Mutating a minibinder against a PVC group phosphoesterase

The target is a phosphoesterase from the PVC group, possibly a single domain of it: MRIGVVSDSHGKRGALKNALALLVSKHIDAVLHCGDLCCTSCLRLLDKLDVPAWLVAGNMDSHLDGLDHAVERSAVTFSYSSVEIPLENGAYLVATHGHDEALLASLIGGEHFPYICHGHTHRARDERVGSTRIVCPGALCGPRHPSFPTVALLDTSEDRVTFFNILHPDRLVTV

The starting binder is: MTFEELLEEALAKAKKFGFSKKERSIRKKILEKSGPGMSEREVRRLINRVFKEVYNEAKAERQ

Backbone model:
């Protein structure tokens, strides 16, 4: 399964639109937004895609006006704490934003998931801890490392993670 | 694409999400909610909403 992973768009509608267009060009099966959408109207960018979309709330989404109503009316699967994407082999990819550090640490320590995705840190991450691969796509807004906006492509059938600089998608990104 | 082609694409996609055992339910939900004159875009959006429903039902069953 090919999953496009994006996070921390913080109301930058244009950056999110471009990130999603790039991911769609990679022939993805699904999209995951790891939180801090910060813009209820930006939900439409996920909702209009031809692939299923998951959104987990970030710390800055918890009081976002109209989010609950907009999500209910959308095809986007949503949770305030974590979402679980079913994989072909019967396992799950779990995603949480990462501002609840105890929750993220508990998911990692449990070793129940082959993949854990998160946001919040604004730092791209591809790390193995035990049997779990931990992925943060970086941030579209205020990226810390790399210092440019990134997305991740997760291929669960090949166990491959690729990062793209949305400003220069033809350039190699080392994480 | 025809409605039938879009439906078969949806069922192949369900397999990738581990919903192969849900194929009859997915097919039934799409057929119940479809109507004559739906555009390809309207059908694709319906399919995504059905996937969300099936996901939420499966999650509720695990709790």
């Amino acid at each position: 399964m090919r999953i496009g992973v994006v996070s921390d768009s913080h109301g930058k509608r244009g950056a999110l639109k471009n990130a999603l267009a790039l991911l769609v060009s990679k022939h993805i099966d699904a999209v995951l937004h790891c939180g801090d959408l910060c813009c209820t109207s930006c939900l439409r960018l996920l909702d209009k895609l031809d692939v299923p979309a998951w959104l987990v709330a970030g710390n800055m989404d918890s009081h976002l006006d109209g989010l609950d109503h907009a999500v209910e009316r959308s095809a986007v699967t949503f949770s305030y704490s974590s979402v679980e994407i079913p994989l072909e082999n019967g396992a799950y990819l779990v995603a949480t934003h990462g501002h609840d550090e105890a929750l993220l640490a508990s998911l990692i320590g449990g070793e129940h998931f082959p993949y854990i995705c998160h946001g919040h840190t604004h730092r791209a991450r591809d790390e193995r801890v035990g049997s779990t691969r931990i992925v943060c796509p970086g941030a579209l807004c205020g990226p810390r490392h790399p210092s440019f906006p990134t997305v991740a492509l997760l291929d669960t059938s090949e166990d491959r993670v690729t990062f793209f600089n949305i400003l220069h998608p033809d350039r190699l990104v080392t994480v | 694409m025809t409605f039938e082609e879009l439906l078969e694409e949806a069922l192949a996609k369900a397999k990738k999400f581990g919903f192969s055992k849900k194929e009859r339910s997915i097919r039934k939900k799409i057929l119940e909610k479809s109507g004559p004159g739906m555009s390809e875009r309207e059908v694709r959006r319906l399919i995504n909403r059905v996937f969300k429903e099936v996901y939420n039902e499966a999650k509720a069953e695990r709790q």

Nothing here is measured: all structures and outcomes come from computational prediction.

Design 1. Problem: The binder's Tyr55, in helix 3, rests against target Trp54, Thr77, Glu84 and Pro86 and hydrogen bonds to the Glu84 backbone. What does Tyr55Lys do? Solution: The modelled interface deteriorates sharply, and no reliable binding arrangement emerges. A positive charge may be poorly suited to this partly nonpolar patch. The starting binder remains the best design so far.

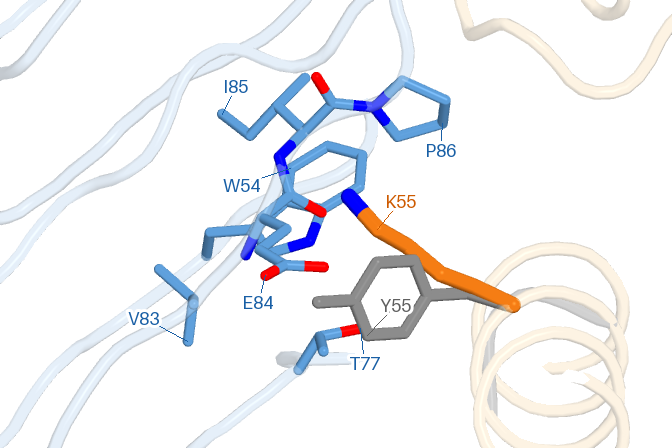
Tyr55Lys, overlaid on the earlier pose near target Trp54, Thr77, Glu84 and Pro86, with the old side chain gray, the new one orange and target residues blue. Throughout, dashed lines are the polar contacts of just the one model drawn; some don't hold up in repeat predictions, and the text doesn't count them.

Design 2. Problem: Binder Lys59, further along helix 3, only grazes target Ser79 and Ser82. How does Lys59Pro fare? Solution: It is predicted to bind more weakly and is dropped. Pro59 makes no lasting contact, and binder Arg62 packs against target Glu84 but loses its hydrogen bond to Tyr92. Proline probably disturbs the end of the helix.

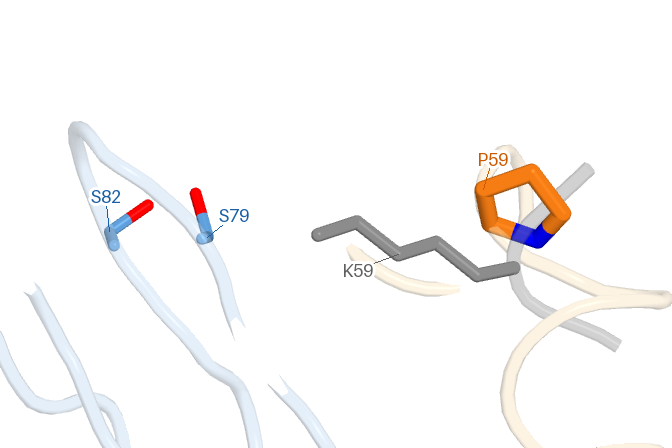
Lys59Pro beside target Ser79 and Ser82.

Design 3. Problem: Binder Lys52 hydrogen bonds to the backbone of target Val71, Ser74 and Val76, Arg45 pairs with target Asp47, and Lys13 and Lys59 make only glancing contact. What follows from Lys13Arg/Arg45Lys/Lys52Tyr/Lys59Val? Solution: The predicted effect is strongly negative, with no dependable pose, so the set is discarded. Tyrosine is unlikely to reproduce lysine's bonds to several backbone carbonyls, making Lys52Tyr a suspect, though it is not isolated.

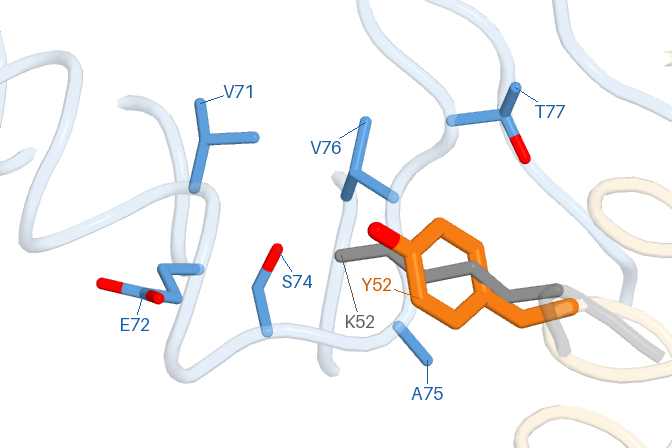
Lys52Tyr near target Val71, Ser74, Ala75 and Val76.

Design 4. Problem: Binder Lys16, in helix 1, forms a salt bridge with target Asp29. In helix 3, Arg45, Asn48 and Arg49 bond to the backbone of target Asp47, Leu49 and Arg73, respectively. What about Lys16Val/Arg45Gln/Asn48Leu/Arg49Ile? Solution: The modelled interaction is about as strong as before, and the mutations are not kept. Val16 lies against target Met1 and Asp29, Gln45 hydrogen bonds to Asp47, Leu48 covers Asp50, Val51 and Pro52, and Ile49 touches Ala75. New packing may offset the lost polar bonds.

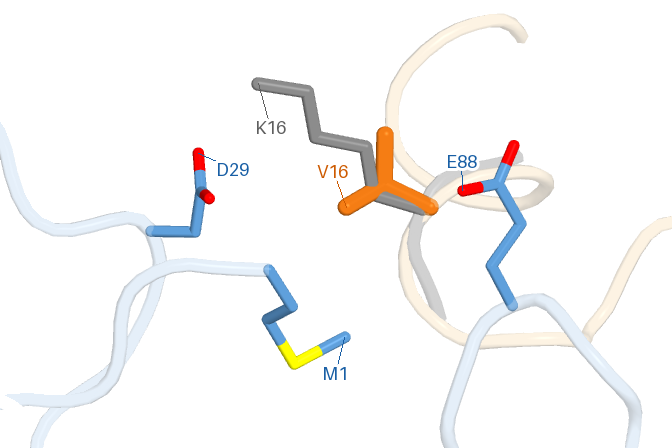
Lys16Val with target Met1, Asp29 and Glu88.

Design 5. Problem: Binder Phe17, in helix 1, nestles among target Met1, Ala30, Pro52, Trp54, Ile85 and Pro86. What is the effect of Phe17Tyr? Solution: The modelled interaction gets weaker, so phenylalanine stays. Tyr17 hydrogen bonds to the target's Asp29 backbone but loses Ala30, Trp54, Ile85 and Pro86. Satisfying the hydroxyl seems to draw the ring out of a hydrophobic pocket.

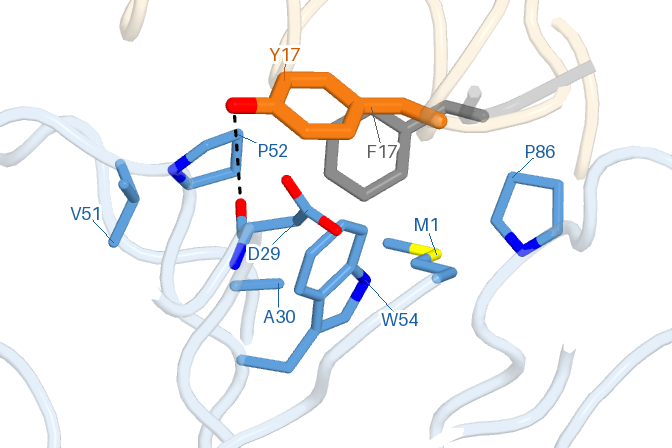
Phe17Tyr among target Met1, Asp29, Ala30, Pro52, Trp54 and Pro86.

Design 6. Problem: Tyr55Ser replaces the binder ring that spans target Trp54, Thr77, Glu84 and Pro86. What happens? Solution: Predicted binding is essentially unchanged, and the mutation is not adopted. Ser55 hardly reaches the target, while binder Lys59 now leans on target Glu84, perhaps compensating. The ring is evidently dispensable, which suggests that design 1 suffers from adding lysine more than from removing tyrosine.

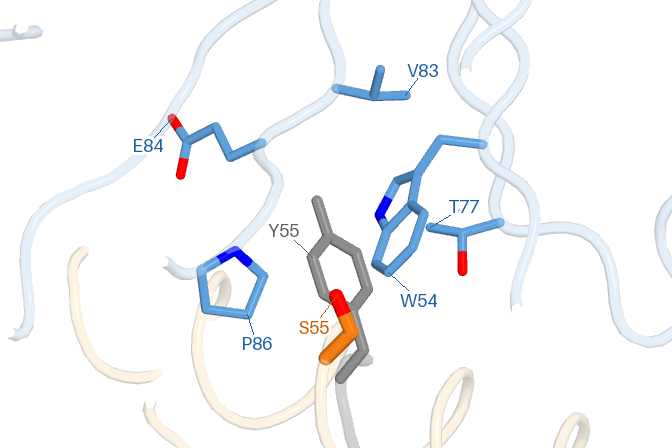
Tyr55Ser facing target Trp54, Thr77, Glu84 and Pro86.

Design 7. Problem: Besides its salt bridge to target Asp29, binder Lys16 shares a backbone hydrogen bond with target Glu88. How does Lys16His compare? Solution: The predicted effect is negative, and lysine is retained. His16 touches target Met1 and hydrogen bonds to Asp29, but both original bonds go, and binder Phe17 loses target Ile85. Since valine is tolerated in design 4, histidine's shape may matter as well as the lost charge.

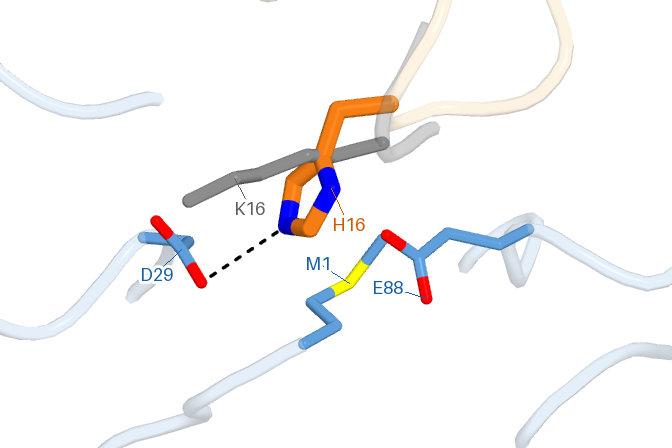
Lys16His next to target Met1, Asp29 and Glu88.

Design 8. Problem: Binder Phe17 fills its pocket, loop residue Gly18 skims target Leu87 and Glu88, Tyr55 lies on target Trp54, and Arg62 engages target Glu84 and Tyr92. What does Phe17Met/Gly18Met/Tyr55Ala/Arg62Leu do? Solution: The modelled interface holds roughly level, and the starting binder stays. Met17 keeps target Met1, Pro52 and Trp54, Met18 reaches Glu88, Gly90 and Tyr92, and Leu62 rests on Glu84 and Tyr92. Ala55 contributes little, but binder Lys59 takes over the salt bridge to target Glu84. Gains and losses plausibly cancel.

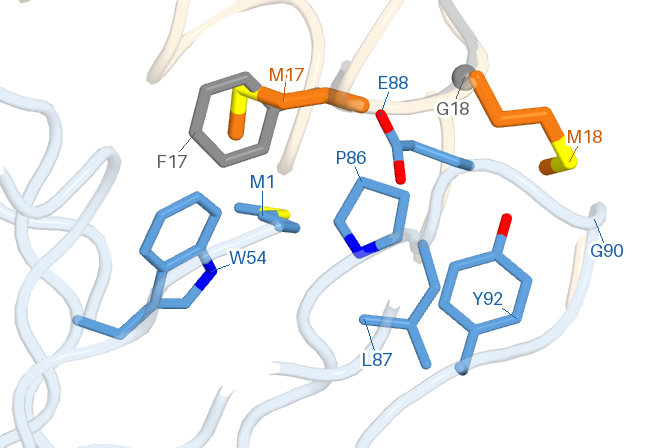
Phe17Met/Gly18Met with target Met1, Trp54, Glu88, Gly90 and Tyr92.

Design 9. Problem: Binder Arg45 binds target Asp47 through a salt bridge and a backbone hydrogen bond. What comes of Arg45Lys? Solution: There is no appreciable change in predicted binding, and arginine stays. Lys45 preserves only the salt bridge, so the backbone bond appears to add little.

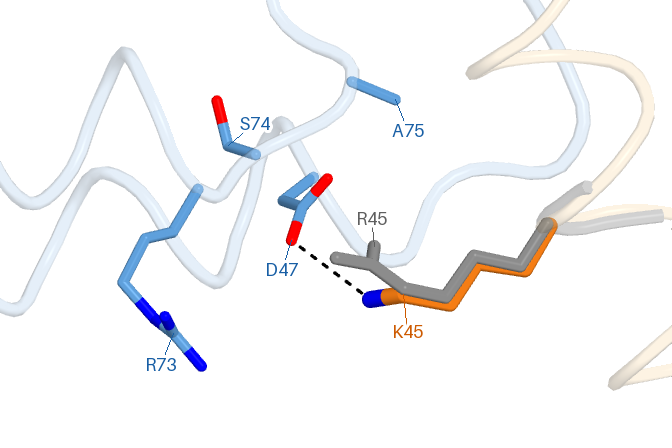
Arg45Lys near target Asp47 and Ala75.

Design 10. Problem: Binder Gly18, in the loop after helix 1, scarcely meets target Leu87 and Glu88. How does Gly18Asn perform? Solution: It is predicted to bind more tightly and becomes the best design so far. Asn18 settles against target Glu88 and Gly90. A small polar side chain probably suits this loop by adding contact while remaining comfortable in water.

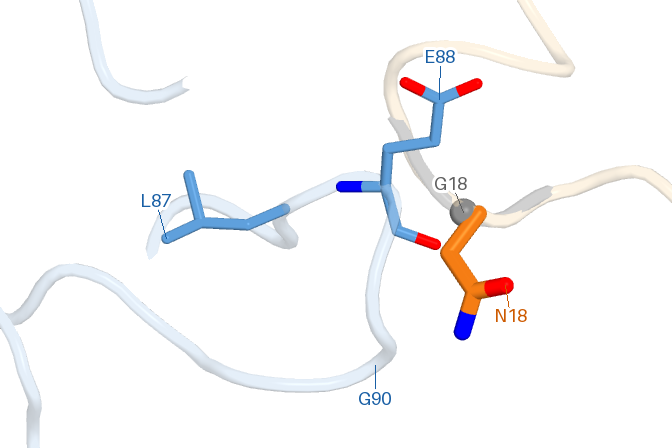
Gly18Asn beside target Leu87, Glu88 and Gly90.

Design 11. Problem: Binder Asn18 now touches target Glu88 and Gly90, Arg45 pairs with target Asp47, Arg49 rests on target Ala75, and Tyr55 bonds to the target's Glu84 backbone. What results from Asn18Val/Arg45Gln/Arg49Thr/Tyr55Phe? Solution: The modelled interaction gets far weaker, and the set is rejected. With no credible pose, contacts cannot identify the cause. One possibility is that branched valine strains a turn that accepts glycine or asparagine.

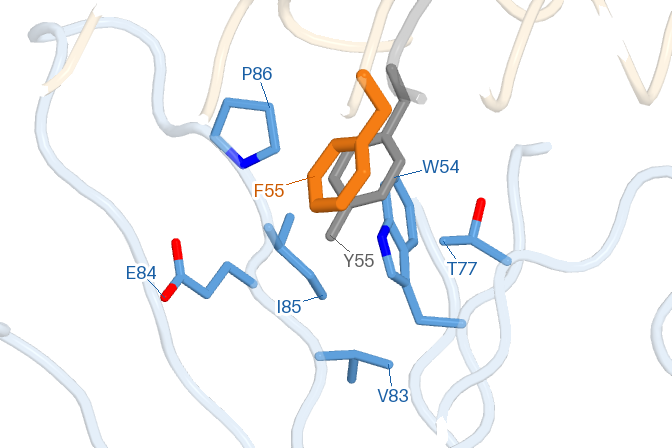
Tyr55Phe near target Trp54, Thr77, Glu84 and Pro86.

Design 12. Problem: Binder Lys15 and Asn18 lie by target Glu88, Arg45 pairs with target Asp47, and Asn48 bonds to the target's Leu49 backbone. What about Lys15Ile/Asn18Thr/Arg45Gly/Asn48Gly? Solution: This design is predicted to bind much more weakly, cannot be placed with confidence and is dropped. The glycines remove interacting side chains and may loosen helix 3, although the other mutations could share the blame.

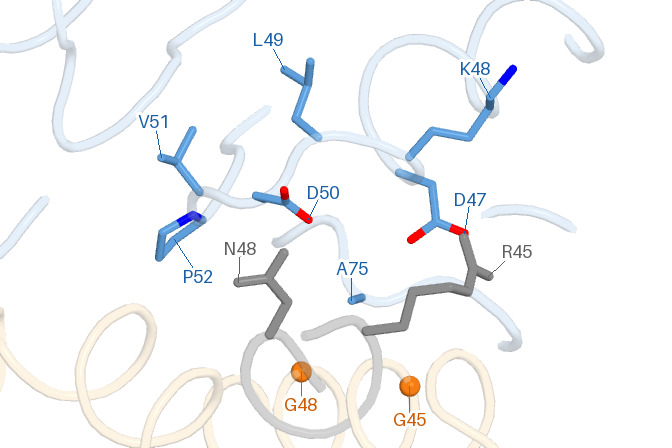
Arg45Gly/Asn48Gly opposite target Asp47, Leu49 and Asp50.

Design 13. Problem: Binder Lys13, in helix 1, brushes target Asp50 and Pro52, and Lys33, in helix 2, has no stable contact. Asn18 touches target Glu88 and Gly90, and Arg49 touches target Ala75. What does Lys13Arg/Asn18Gly/Lys33Arg/Arg49Lys do? Solution: The modelled interface improves, making this the best design so far, with glycine restored at 18. Arg13 bonds to the target's Asp50 backbone and packs against Pro52, while Lys49 bonds to the Arg73 backbone. Binder Phe17 gains target Pro86 and Phe51 gains target Trp54, though Lys16 loses its backbone bond to target Glu88. Gly18 and Arg33 make no persistent contact. Closer packing may explain the gain, but no single mutation can be credited.

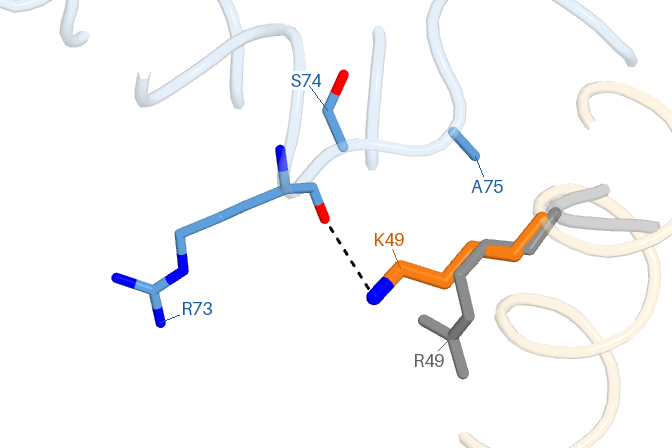
Arg49Lys with target Arg73, Ser74 and Ala75.

Design 14. Problem: Binder Arg44 forms a salt bridge with target Asp50, Lys49 bonds to target Arg73, Tyr55 covers target Trp54, and Asn56 grazes target Thr77. How does Arg44His/Lys49Ser/Tyr55Asn/Asn56Lys fare? Solution: The predicted effect is negative, and design 13 stands. His44 touches target Asp50 without a salt bridge, Ser49 and Asn55 hardly reach the target, and Lys56 makes no lasting contact. Binder Arg13 also loses its bond to target Asp50, and Phe51 leaves target Trp54. These losses probably outweigh the contacts gained elsewhere.

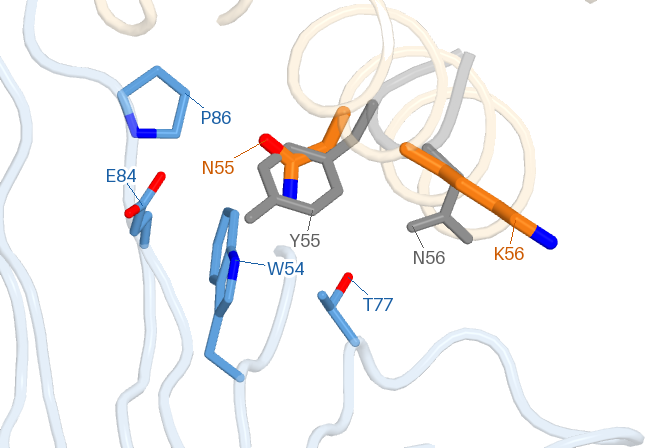
Tyr55Asn/Asn56Lys near target Trp54, Thr77, Glu84 and Pro86.

Design 15. Problem: Binder Asn48 hydrogen bonds to the backbone of target Leu49. What follows from Asn48Lys? Solution: The modelled interaction weakens greatly, so asparagine stays. Yet Lys48 bonds to the backbone of target Asp47 and Leu49 and packs against Leu49, Asp50, Val51 and Ala75. The contacts do not explain the result, though burying another positive charge on an already basic helix face may be costly.

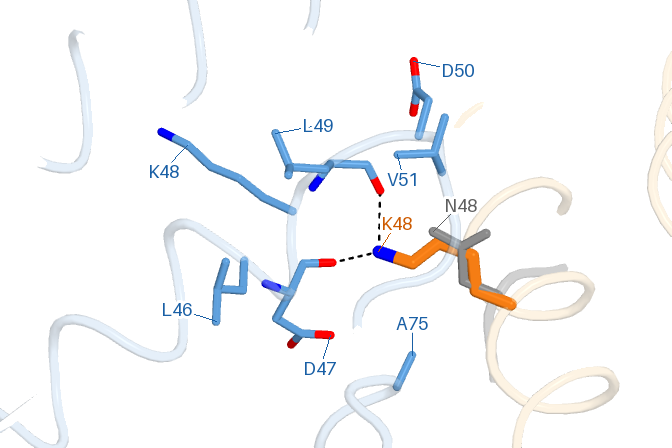
Asn48Lys among target Asp47, Leu49, Asp50, Val51 and Ala75.

Design 16. Problem: Along helix 3, binder Arg44, Asn48, Lys52 and Tyr55 bond to target Asp50, Leu49, the Val71 to Val76 stretch and Glu84, respectively. What happens with Arg44Asn/Asn48Phe/Lys52His/Tyr55Phe? Solution: The modelled interface deteriorates severely, and the set is discarded. The binder adopts a different pose, with Asn44 at target Gly90 and Tyr92, Phe48 at Met1 and Pro86 to Glu88, and His52 and Phe55 at Pro52. The original polar bonds probably help hold the helix in register.

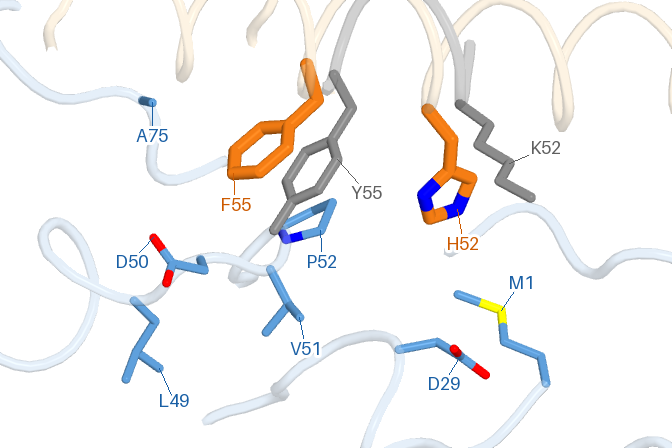
Lys52His/Tyr55Phe, with the old binder overlaid on this design's pose, near target Asp50, Val51, Pro52 and Ala75.

Design 17. Problem: Binder Phe17 occupies the hydrophobic pocket, while Arg44, Arg45 and Arg62 pair with target Asp50, Asp47 and Glu84. What is the effect of Phe17Gln/Arg44Gln/Arg45His/Arg62Gln? Solution: The design is predicted to bind far more weakly and is not kept. Gln17 touches only target Met1, the salt bridges give way to hydrogen bonds with Asp50, Asp47 and Tyr92, and binder Phe51 loses target Pro52 and Trp54. Lost nonpolar packing and lost charge pairing may both contribute.

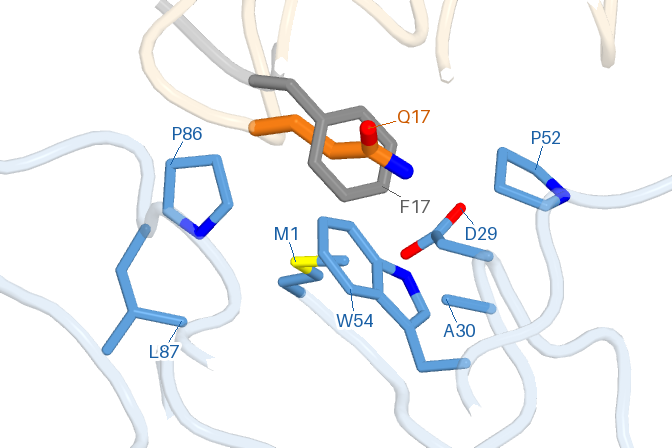
Phe17Gln among target Met1, Ala30, Pro52, Trp54 and Pro86.

Design 18. Problem: Binder Phe17 sits in its pocket, Arg45 pairs with target Asp47, Asn56 skims target Thr77, and Arg62 holds target Glu84 and Tyr92. What does Phe17His/Arg45Lys/Asn56Lys/Arg62Gly do? Solution: The predicted effect is strongly negative, and the set is dropped. His17 keeps only target Met1 and Pro86, bonding to the latter's backbone. Lys45 preserves its salt bridge, Lys56 and Gly62 lack stable contacts, and binder Phe51 again loses target Pro52 and Trp54. A polar residue at 17 and the missing Arg62 are plausible causes.

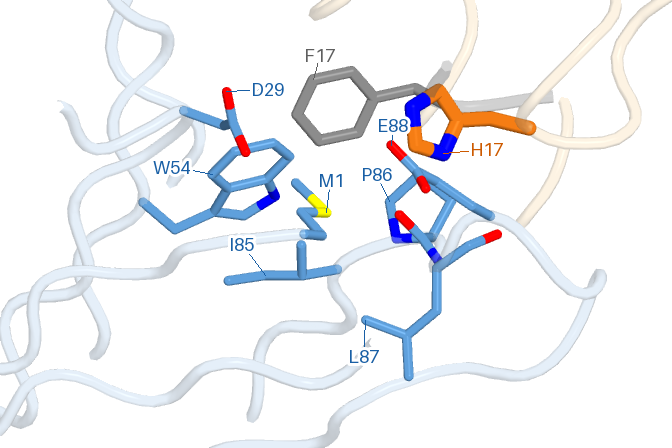
Phe17His near target Met1, Trp54, Ile85 and Pro86.

The best design overall is design 13, which differs from the start by Lys13Arg/Lys33Arg/Arg49Lys. It has a confidently modelled interface and is predicted to bind much more tightly than the starting binder.

Its sequence is: MTFEELLEEALARAKKFGFSKKERSIRKKILERSGPGMSEREVRRLINKVFKEVYNEAKAERQ

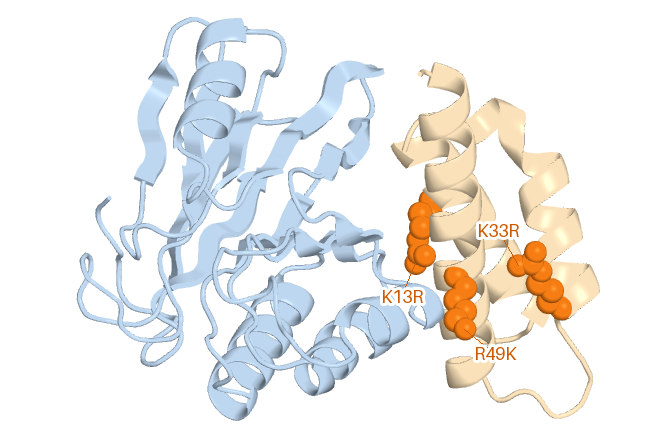
The final complex, with the target pale blue, the binder pale orange and side chains that differ from the start as orange spheres.

The predictions favor a nonpolar center: binder Phe17 in the pocket lined by target Met1, Ala30, Pro52, Trp54, Ile85 and Pro86, supported by Phe19 and Phe51. Around it, they favor basic side chains at binder positions 16, 44, 45 and 62, facing target Asp29, Asp50, Asp47 and Glu84, although some of these pairs can be traded for other contacts. Binder Arg13, Asn48, Lys49 and Lys52 supply hydrogen bond donors to the target backbone. Position 55 accepts tyrosine or serine, and position 18 suits glycine or asparagine.

The predictions disfavor polar groups at binder position 17, histidine at 16, lysine at 48 or 55, and proline at 59. On evidence from combined mutations only, they also argue against replacing Lys52 or putting glycines into helix 3.